# Side-chain preferences at a nanobody interface with a DUF5678 protein

The starting design is a 122-residue nanobody (VHH) modelled against a DUF5678 domain-containing protein from a Candidatus Pacearchaeota archaeon.

Target sequence: MSSQNLQLSNEISEFEEDSKWFYENVSLLRKKNFIGKFVAIKNKEVIASGVDFNMVVKEVESKGRNPAYIVIEYVYPEGTIILF

Starting nanobody: AVQLQASGGGFVQPGGSLRLSCAASGFTSGILKIGWFRQAPGKEREFVSYIKWLGGGTYYEDSVKGRFTISRDNSKNTVYLQMNSLRAEDTATYYCAAKVYDPERNYIPVYWGQGTQVTVSS

Here is the predicted structure of the unmutated complex.
Amino acid sequence: MSSQNLQLSNEISEFEEDSKWFYENVSLLRKKNFIGKFVAIKNKEVIASGVDFNMVVKEVESKGRNPAYIVIEYVYPEGTIILF
Amino acid sequence: AVQLQASGGGFVQPGGSLRLSCAASGFTSGILKIGWFRQAPGKEREFVSYIKWLGGGTYYEDSVKGRFTISRDNSKNTVYLQMNSLRAEDTATYYCAAKVYDPERNYIPVYWGQGTQVTVSS
Repeated sequence: MSSQNLQLSNEISEFEEDSKWFYENVSLLRKKNFIGKFVAIKNKEVIASGVDFNMVVKEVESKGRNPAYIVIEYVYPEGTIILF
Repeated sequence: AVQLQASGGGFVQPGGSLRLSCAASGFTSGILKIGWFRQAPGKEREFVSYIKWLGGGTYYEDSVKGRFTISRDNSKNTVYLQMNSLRAEDTATYYCAAKVYDPERNYIPVYWGQGTQVTVSS
């Protein structure tokens, strides 16, 4: 098994875990004043945030991370019926 | 606005497979992710899976993990849902949806395709 394939598999699993964490913790993110902002999440922490998606992507890149493998989600206000 | 066309539904026996397609057209430059939802009669529409447009990260509802695979054709604006090991409880109308970012209006609409029926029955 190549180490490239193992590393990609780990990044896929980490993405899924961070995506799950986001949906489970939307209430916390709302309380931390993230409503109406994009948040970038890695290892179950917010590593970048802001109202402009492209600026959040740039901030992720400036921290040496590839935004393709980072959860970046919009924090909807309370009462959103379908979180997507 | 983006337009979505879902297809590939049908009748299948339990344990069978189907592949759904969601073709996106129109204004597609702002797509953040495309996902699948399903709705059985008398039930609320429920999330199934999504694929992130940038990078192809995926996320699945727990009941479909290991059975369904969402993917994207890199050369097209088309997303697929490969559904394996189908069960009676997977019977539903399946809808694809696109989450789109418009930076000029700071608006994040979700666009819905028409549904495609999946029926799993003996």

All structures and binding changes here are computed, not measured, and express how a structure prediction model rates each interface. Residues are numbered sequentially along each chain, without an antibody numbering scheme.

The nanobody gathers around F84, the last residue of the target chain, using K33 of CDR1, framework F37, Y50 of CDR2, and A97, K99 and V110 of CDR3. Binder K33 also forms a salt bridge with target E73 and a hydrogen bond to target Y23. CDR2 lies against the target helix bearing F15 and the loop around P67, while binder L32, Y101 and I108 cover an aromatic patch made of target F38, F53 and Y74. This nanobody is the initial working design, and each mutant is made from and compared with the working design of its time.

## 1. G55M+K99D

G55M+K99D scores far below the starting design and is set aside. In CDR3, K99 packs against target Y76 and F84 and hydrogen-bonds to the F84 backbone, whereas G55 of CDR2 only grazes target A68 and Y69. The mutant cannot be placed reliably. Aspartate could not donate lysine's hydrogen bond, but the methionine may share the blame.

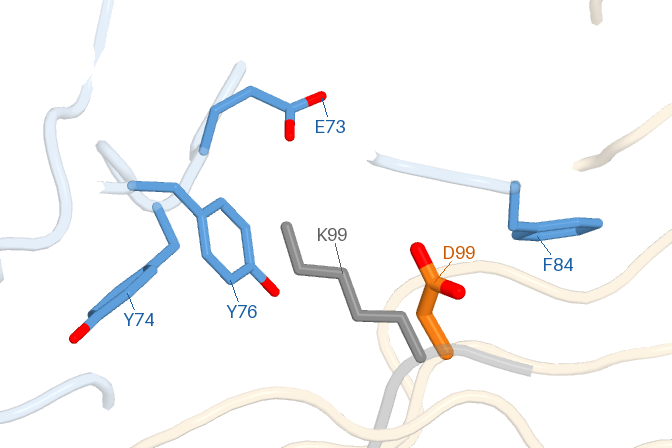
K99D near target E73, Y74, Y76 and F84, with the old side chain in gray, the new one in orange and target residues in blue. Only one of the repeated predictions is pictured each time, with dashes for its possible hydrogen bonds; the text goes by what most predictions agree on, which may be fewer bonds.

## 2. L54I+Y59F

The CDR2 pair L54I+Y59F ranks lower, leaving the working design unchanged. L54 rests on target A68, and Y59 lies along target S19, K20 and Y23. One substitution moves a branch toward the backbone and the other removes a hydroxyl. With no dependable structure for the mutant, the contacts cannot show which matters.

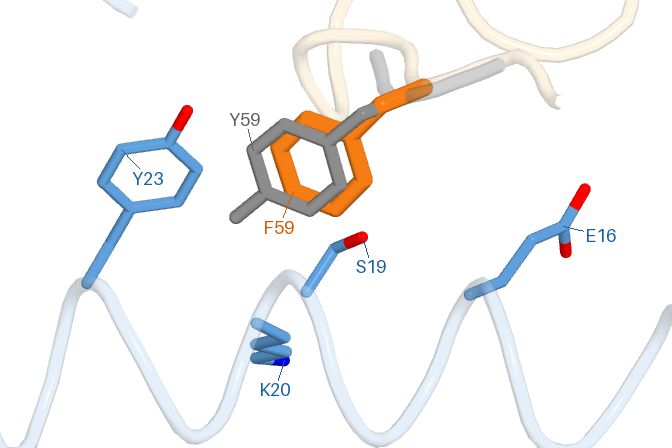
Y59F beside target E16, S19, K20 and Y23.

## 3. G57I

G57I is predicted to boost binding and enters the working design. Glycine at this CDR2 position scarcely reaches target F15, but isoleucine packs against I12, F15 and Y69, probably covering hydrophobic surface that was left bare. Elsewhere, binder L32, F37 and F47 gain contacts with target F38, L83 and F84, respectively, while binder Y59 leaves target Y23.

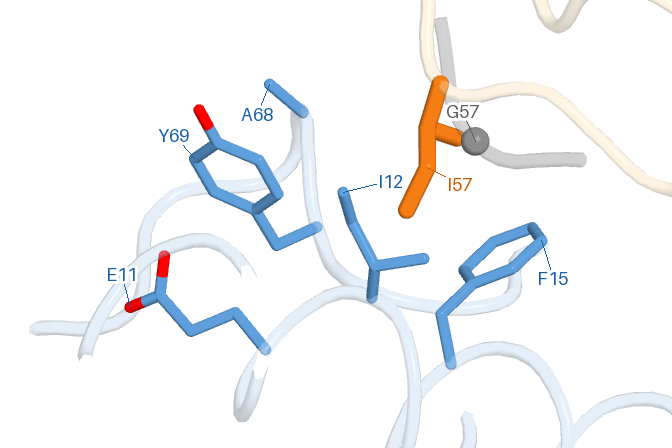
G57I among target I12, F15, A68 and Y69.

## 4. K99W

With K99W, the nanobody ranks much lower than the working design, so lysine stays. The lysine lies against target F84 and hydrogen-bonds to its backbone; the tryptophan mutant has no trustworthy pose. This single substitution shows that position 99 matters in itself, perhaps because the site suits a slender, charged donor better than a large, neutral ring system.

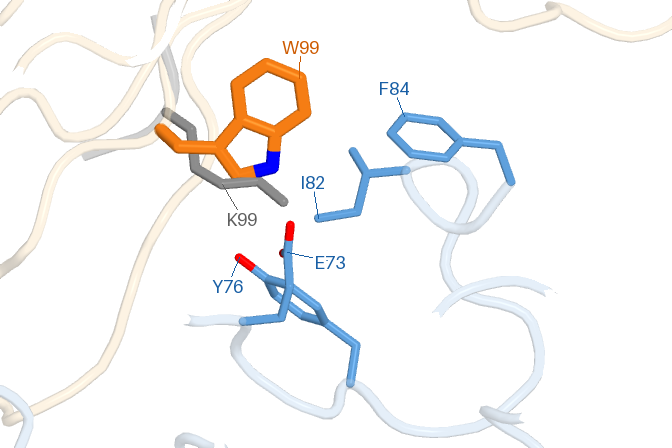
K99W with target E73, Y76, I82 and F84.

## 5. Y101N

Y101N scores above the working design and is carried forward with G57I. The CDR3 tyrosine packs against target F38 and F53, which the smaller asparagine only brushes, and binder I108 gains a contact with target Y76. Lost aromatic packing does not itself explain an improvement, but removing the ring may let the rest of CDR3 settle more favorably.

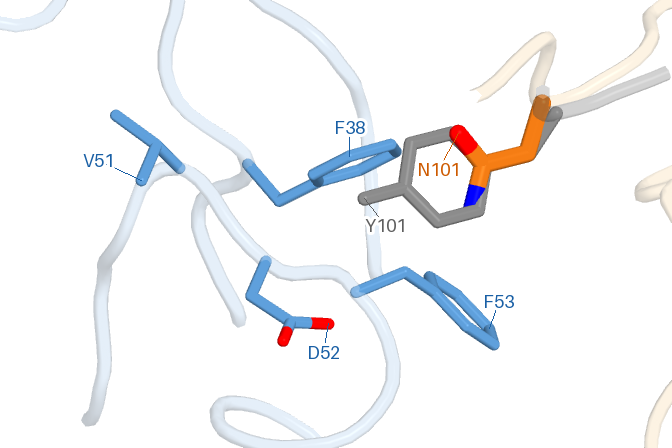
Y101N facing target F38, V51, D52 and F53.

## 6. L32F

L32F is predicted to diminish binding sharply and is not kept. Leucine in CDR1 sits against target F38 and F53, and phenylalanine retains these partners while also reaching I72 and E73. The added contacts offer no direct explanation for the loss. Possibly the ring crowds the surroundings of target E73, the salt-bridge partner of binder K33.

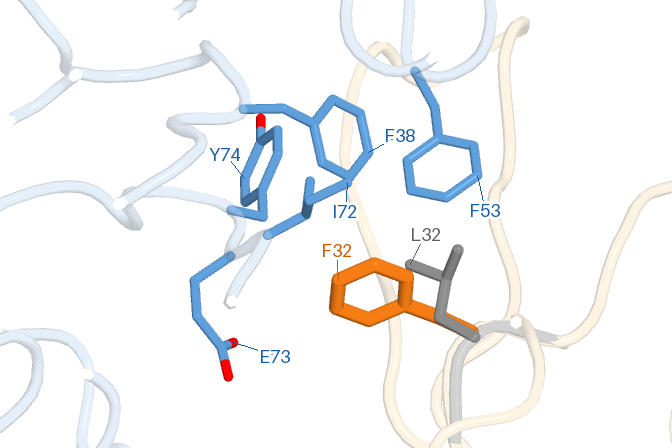
L32F amid target F38, F53, I72 and E73.

## 7. Y50F+Y107W

Y50F+Y107W ranks far lower, and both tyrosines remain. At this stage Y50 of CDR2 packs against target F84, as does its replacement, and either residue at CDR3 position 107 just skims target Y74. Binder I57 loses its contact with target I12, a small change for so large a drop. The Y50 hydroxyl, which bonds to target S19 and E73 in the starting complex, may matter, but the pair does not isolate it.

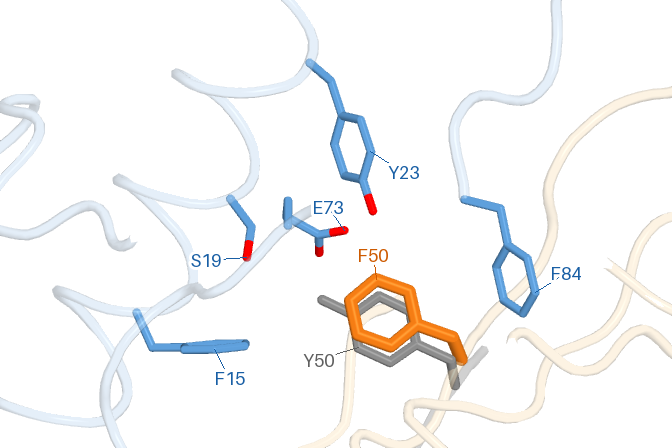
Y50F with target F15, S19, Y23, E73 and F84.

## 8. G55K+T58H

Together, G55K+T58H score far below the working design, which stands. Both CDR2 positions are peripheral, with G55 in glancing contact with target A68 and T58 with target E16, and the mutant yields no reliable complex. Glycine may permit a turn that lysine or methionine would strain, although neither is tested alone.

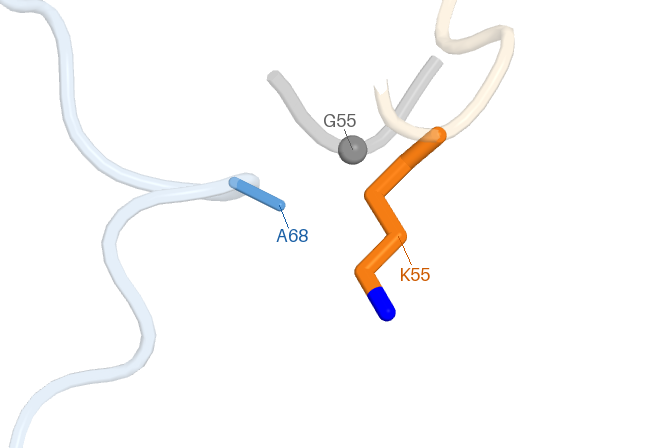
G55K next to target A68.

## 9. L54N

L54N ranks lower and is dropped. In the working design, this CDR2 leucine packs against target V57 and P67, whereas asparagine makes only marginal contact with P67 and A68. Binder K52 also loses its hydrogen bond to the backbone of target I70. The fit of leucine on this nonpolar surface may therefore help hold its neighbor in position.

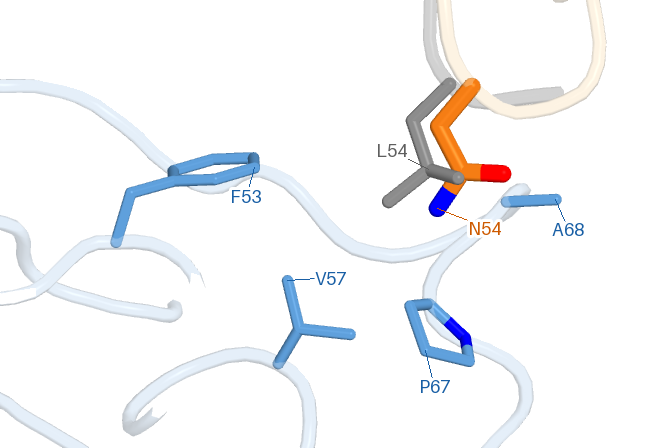
L54N near target F53, V57, P67 and A68.

## 10. K52R+I108V

K52R+I108V is predicted to boost binding, and both substitutions join the working design. In CDR2, arginine keeps lysine's packing against target F15 and its hydrogen bonds to the backbone of P67, A68 and I70. In CDR3, valine keeps isoleucine's contacts with target F38, Y74 and Y76, including a bond from its own backbone to Y76.

Binder Y107 gains packing against target Y76, while binder L54 and I57 lose target V57 and I12, respectively, and binder K65 loses a salt bridge with target E16. Arginine's broad guanidinium group may suit the backbone carbonyls better, but neither substitution can be credited separately.

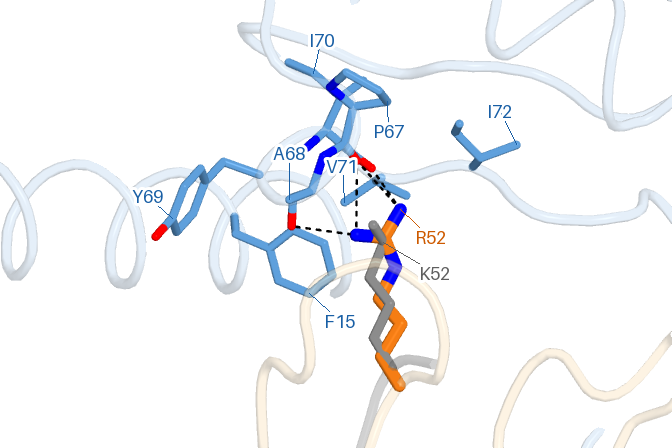
K52R beside target F15 and the stretch from P67 to I72.

## 11. K33H

K33H scores below the new working design and is not adopted. Histidine in CDR1 still touches target F84, but it replaces the salt bridge to target E73 with a hydrogen bond and gives up the bond to target Y23. Binder F47 also loses contact with target F84. A shorter, mostly neutral side chain seems to do only part of lysine's job.

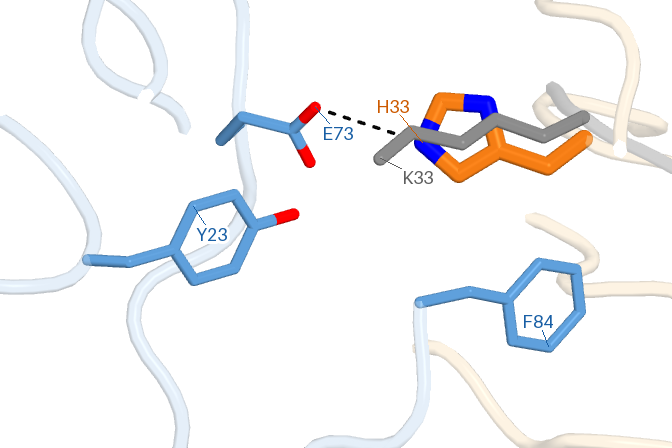
K33H with target Y23, E73 and F84.

## 12. A97M

A97M is predicted to diminish binding, so alanine is retained. At the base of CDR3, its methyl group packs against target F84, yet the larger methionine hardly meets that residue. The space beside the ring probably accommodates a short side chain more easily than a long one.

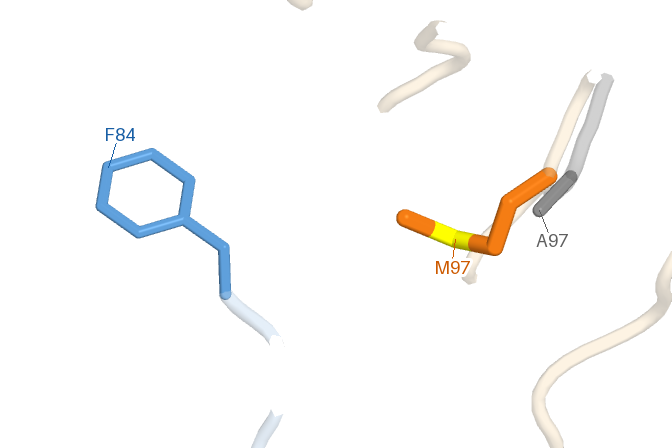
A97M alongside target F84.

## 13. G35K+K99R

The mutant G35K+K99R ranks far lower and is discarded. G35 of CDR1 has little contact with target F84, while lysine there packs against it and bonds to its backbone. Binder K99 by now has a salt bridge to target E73 as well as packing against Y76 and F84 and its bond to the F84 backbone; arginine merely grazes Y76, I82 and L83. Binder K33, F37 and A97 all lose their packing against target F84. The new lysine may intrude on the F84 pocket, though its effect cannot be separated from arginine's.

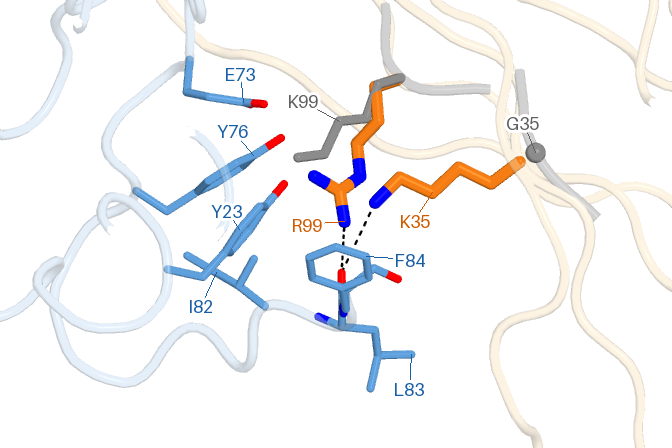
G35K+K99R among target E73, Y76, I82, L83 and F84.

## 14. K33F+Y107I

K33F+Y107I scores far below the working design and goes no further. Binder K33 links target Y23, E73 and F84, and binder Y107 lies against target Y74 and Y76. The mutant has no credible placement, so the cost could come from the lost charge in CDR1, the lost ring in CDR3, or both.

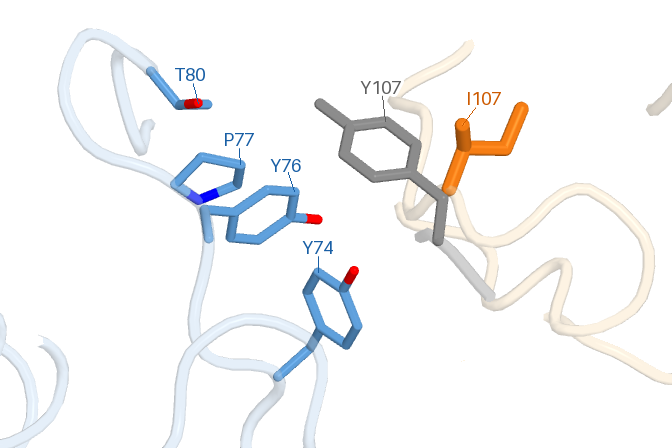
Y107I laid onto the earlier design's pose, near target Y74, Y76, P77 and T80.

## 15. K33F

On its own, K33F also ranks far lower, and lysine is kept. The pose is again uncertain, but phenylalanine can supply neither the salt bridge to target E73 nor the hydrogen bond to target Y23. This fits the milder loss with histidine, which preserves a polar link to E73. K33F is thus enough to produce a large drop, leaving the effect of Y107I unknown.

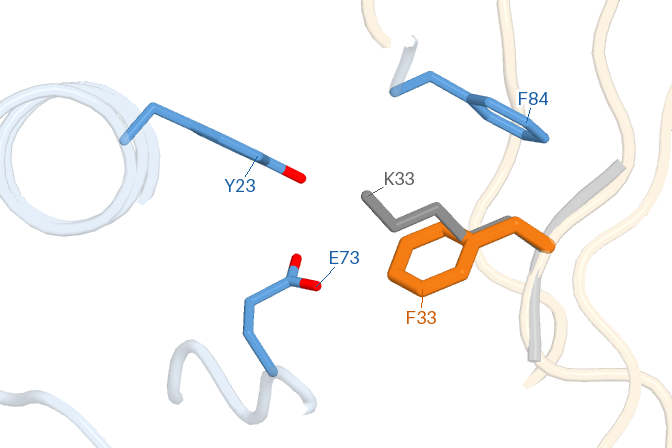
K33F superimposed on the earlier design's pose, with target Y23, E73 and F84.

## 16. R52H+I57L

R52H+I57L is predicted to diminish binding and is passed over. In CDR2, leucine preserves isoleucine's contacts with target F15 and Y69. Histidine still meets F15 but loses arginine's bonds to the backbone of target P67, A68 and I70. Binder F47 and Y59 also part from target F84 and E16, respectively, and binder K99 loses its salt bridge to target E73. Histidine's shorter reach is a plausible cause, although leucine may contribute.

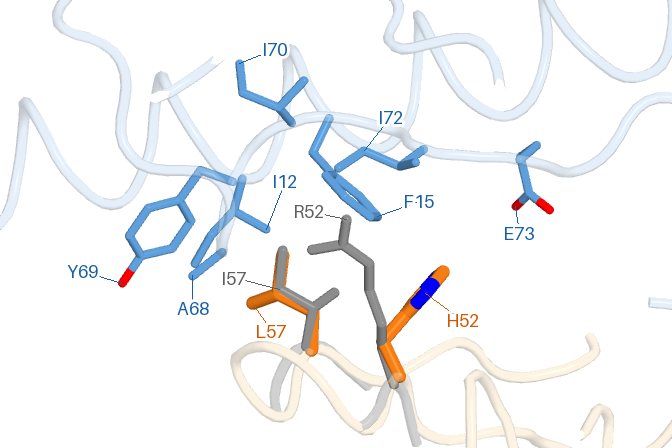
R52H+I57L near target I12, F15, A68, Y69 and I70.

## 17. L54F+K99H

L54F+K99H scores below the working design and does not replace it. Phenylalanine in CDR2 extends leucine's contact with target P67 to V57 and A68. Histidine in CDR3 keeps lysine's contacts with target Y76 and F84 and adds a hydrogen bond to Y76, but lacks the salt bridge to E73. Binder K33 gains a bond to the target F84 backbone. The missing charge may outweigh these gains, or the phenylalanine may carry a cost of its own.

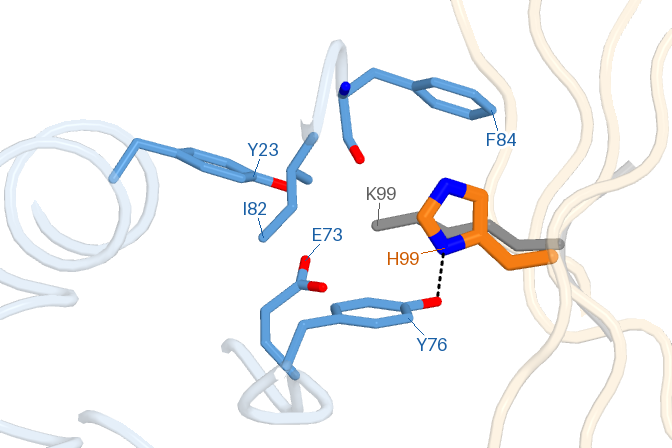
K99H surrounded by target Y23, E73, Y76, I82 and F84.

## 18. G35Y+L54W

G35Y+L54W ranks much lower, and the working design is unchanged. G35 of CDR1 lies at the edge of target F84, and L54 of CDR2 rests on target P67; no convincing arrangement emerges for the mutant. Either large ring could cause crowding. Both mutants that fill position 35 fare very poorly, consistent with a need for space there, but each carries a second substitution.

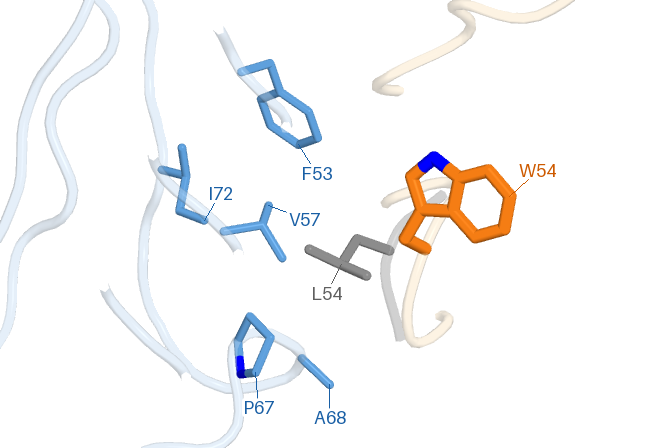
L54W overlaid on the earlier design's pose, with target F53, V57, P67, A68 and I72.

## The resulting design and what the target favors

The best design of the series is mutant 10, which carries K52R+G57I+Y101N+I108V. It scores far above the starting design, and its interface is predicted with confidence.

Final nanobody: AVQLQASGGGFVQPGGSLRLSCAASGFTSGILKIGWFRQAPGKEREFVSYIRWLGGITYYEDSVKGRFTISRDNSKNTVYLQMNSLRAEDTATYYCAAKVNDPERNYVPVYWGQGTQVTVSS

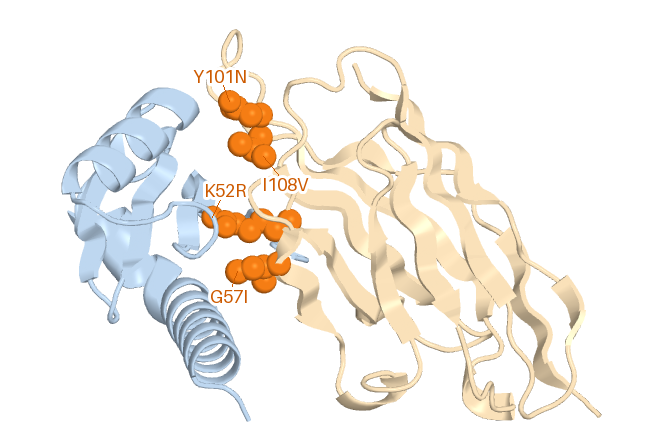
The whole final complex, with the target in pale blue, the binder in pale orange and the side chains that differ from the start as orange spheres.

The predictions favor a binder that encloses target F84 without crowding it. Binder F37, F47, Y50 and V110 supply aromatic and aliphatic walls, with a small alanine at 97 and probably glycine at 35 leaving room, while W112 covers neighboring target L83. Lysines at binder positions 33 and 99 combine packing against F84 with salt bridges to target E73, and every mutant that replaces either ranks lower.

In CDR2, the favored arrangement has a long hydrogen-bond donor at 52 for the backbone of target P67, A68 and I70, leucine at 54 against target P67, and hydrophobic isoleucine at 57 over target F15 and Y69. The target's aromatic patch of F38, F53, Y74 and Y76 is best served by modest side chains, namely binder L32, N101 and V108, with Y107 alongside.

The predictions argue against removing the charge at 33 or 99, adding bulk at 32 or 97, and placing polar asparagine at 54. Evidence from paired substitutions also counsels caution with the glycines at 35 and 55 and the hydroxyl of Y50. Added size is favored at 57, where hydrophobic target surface lies uncovered, but extra contacts at an already occupied site do not assure better predicted binding.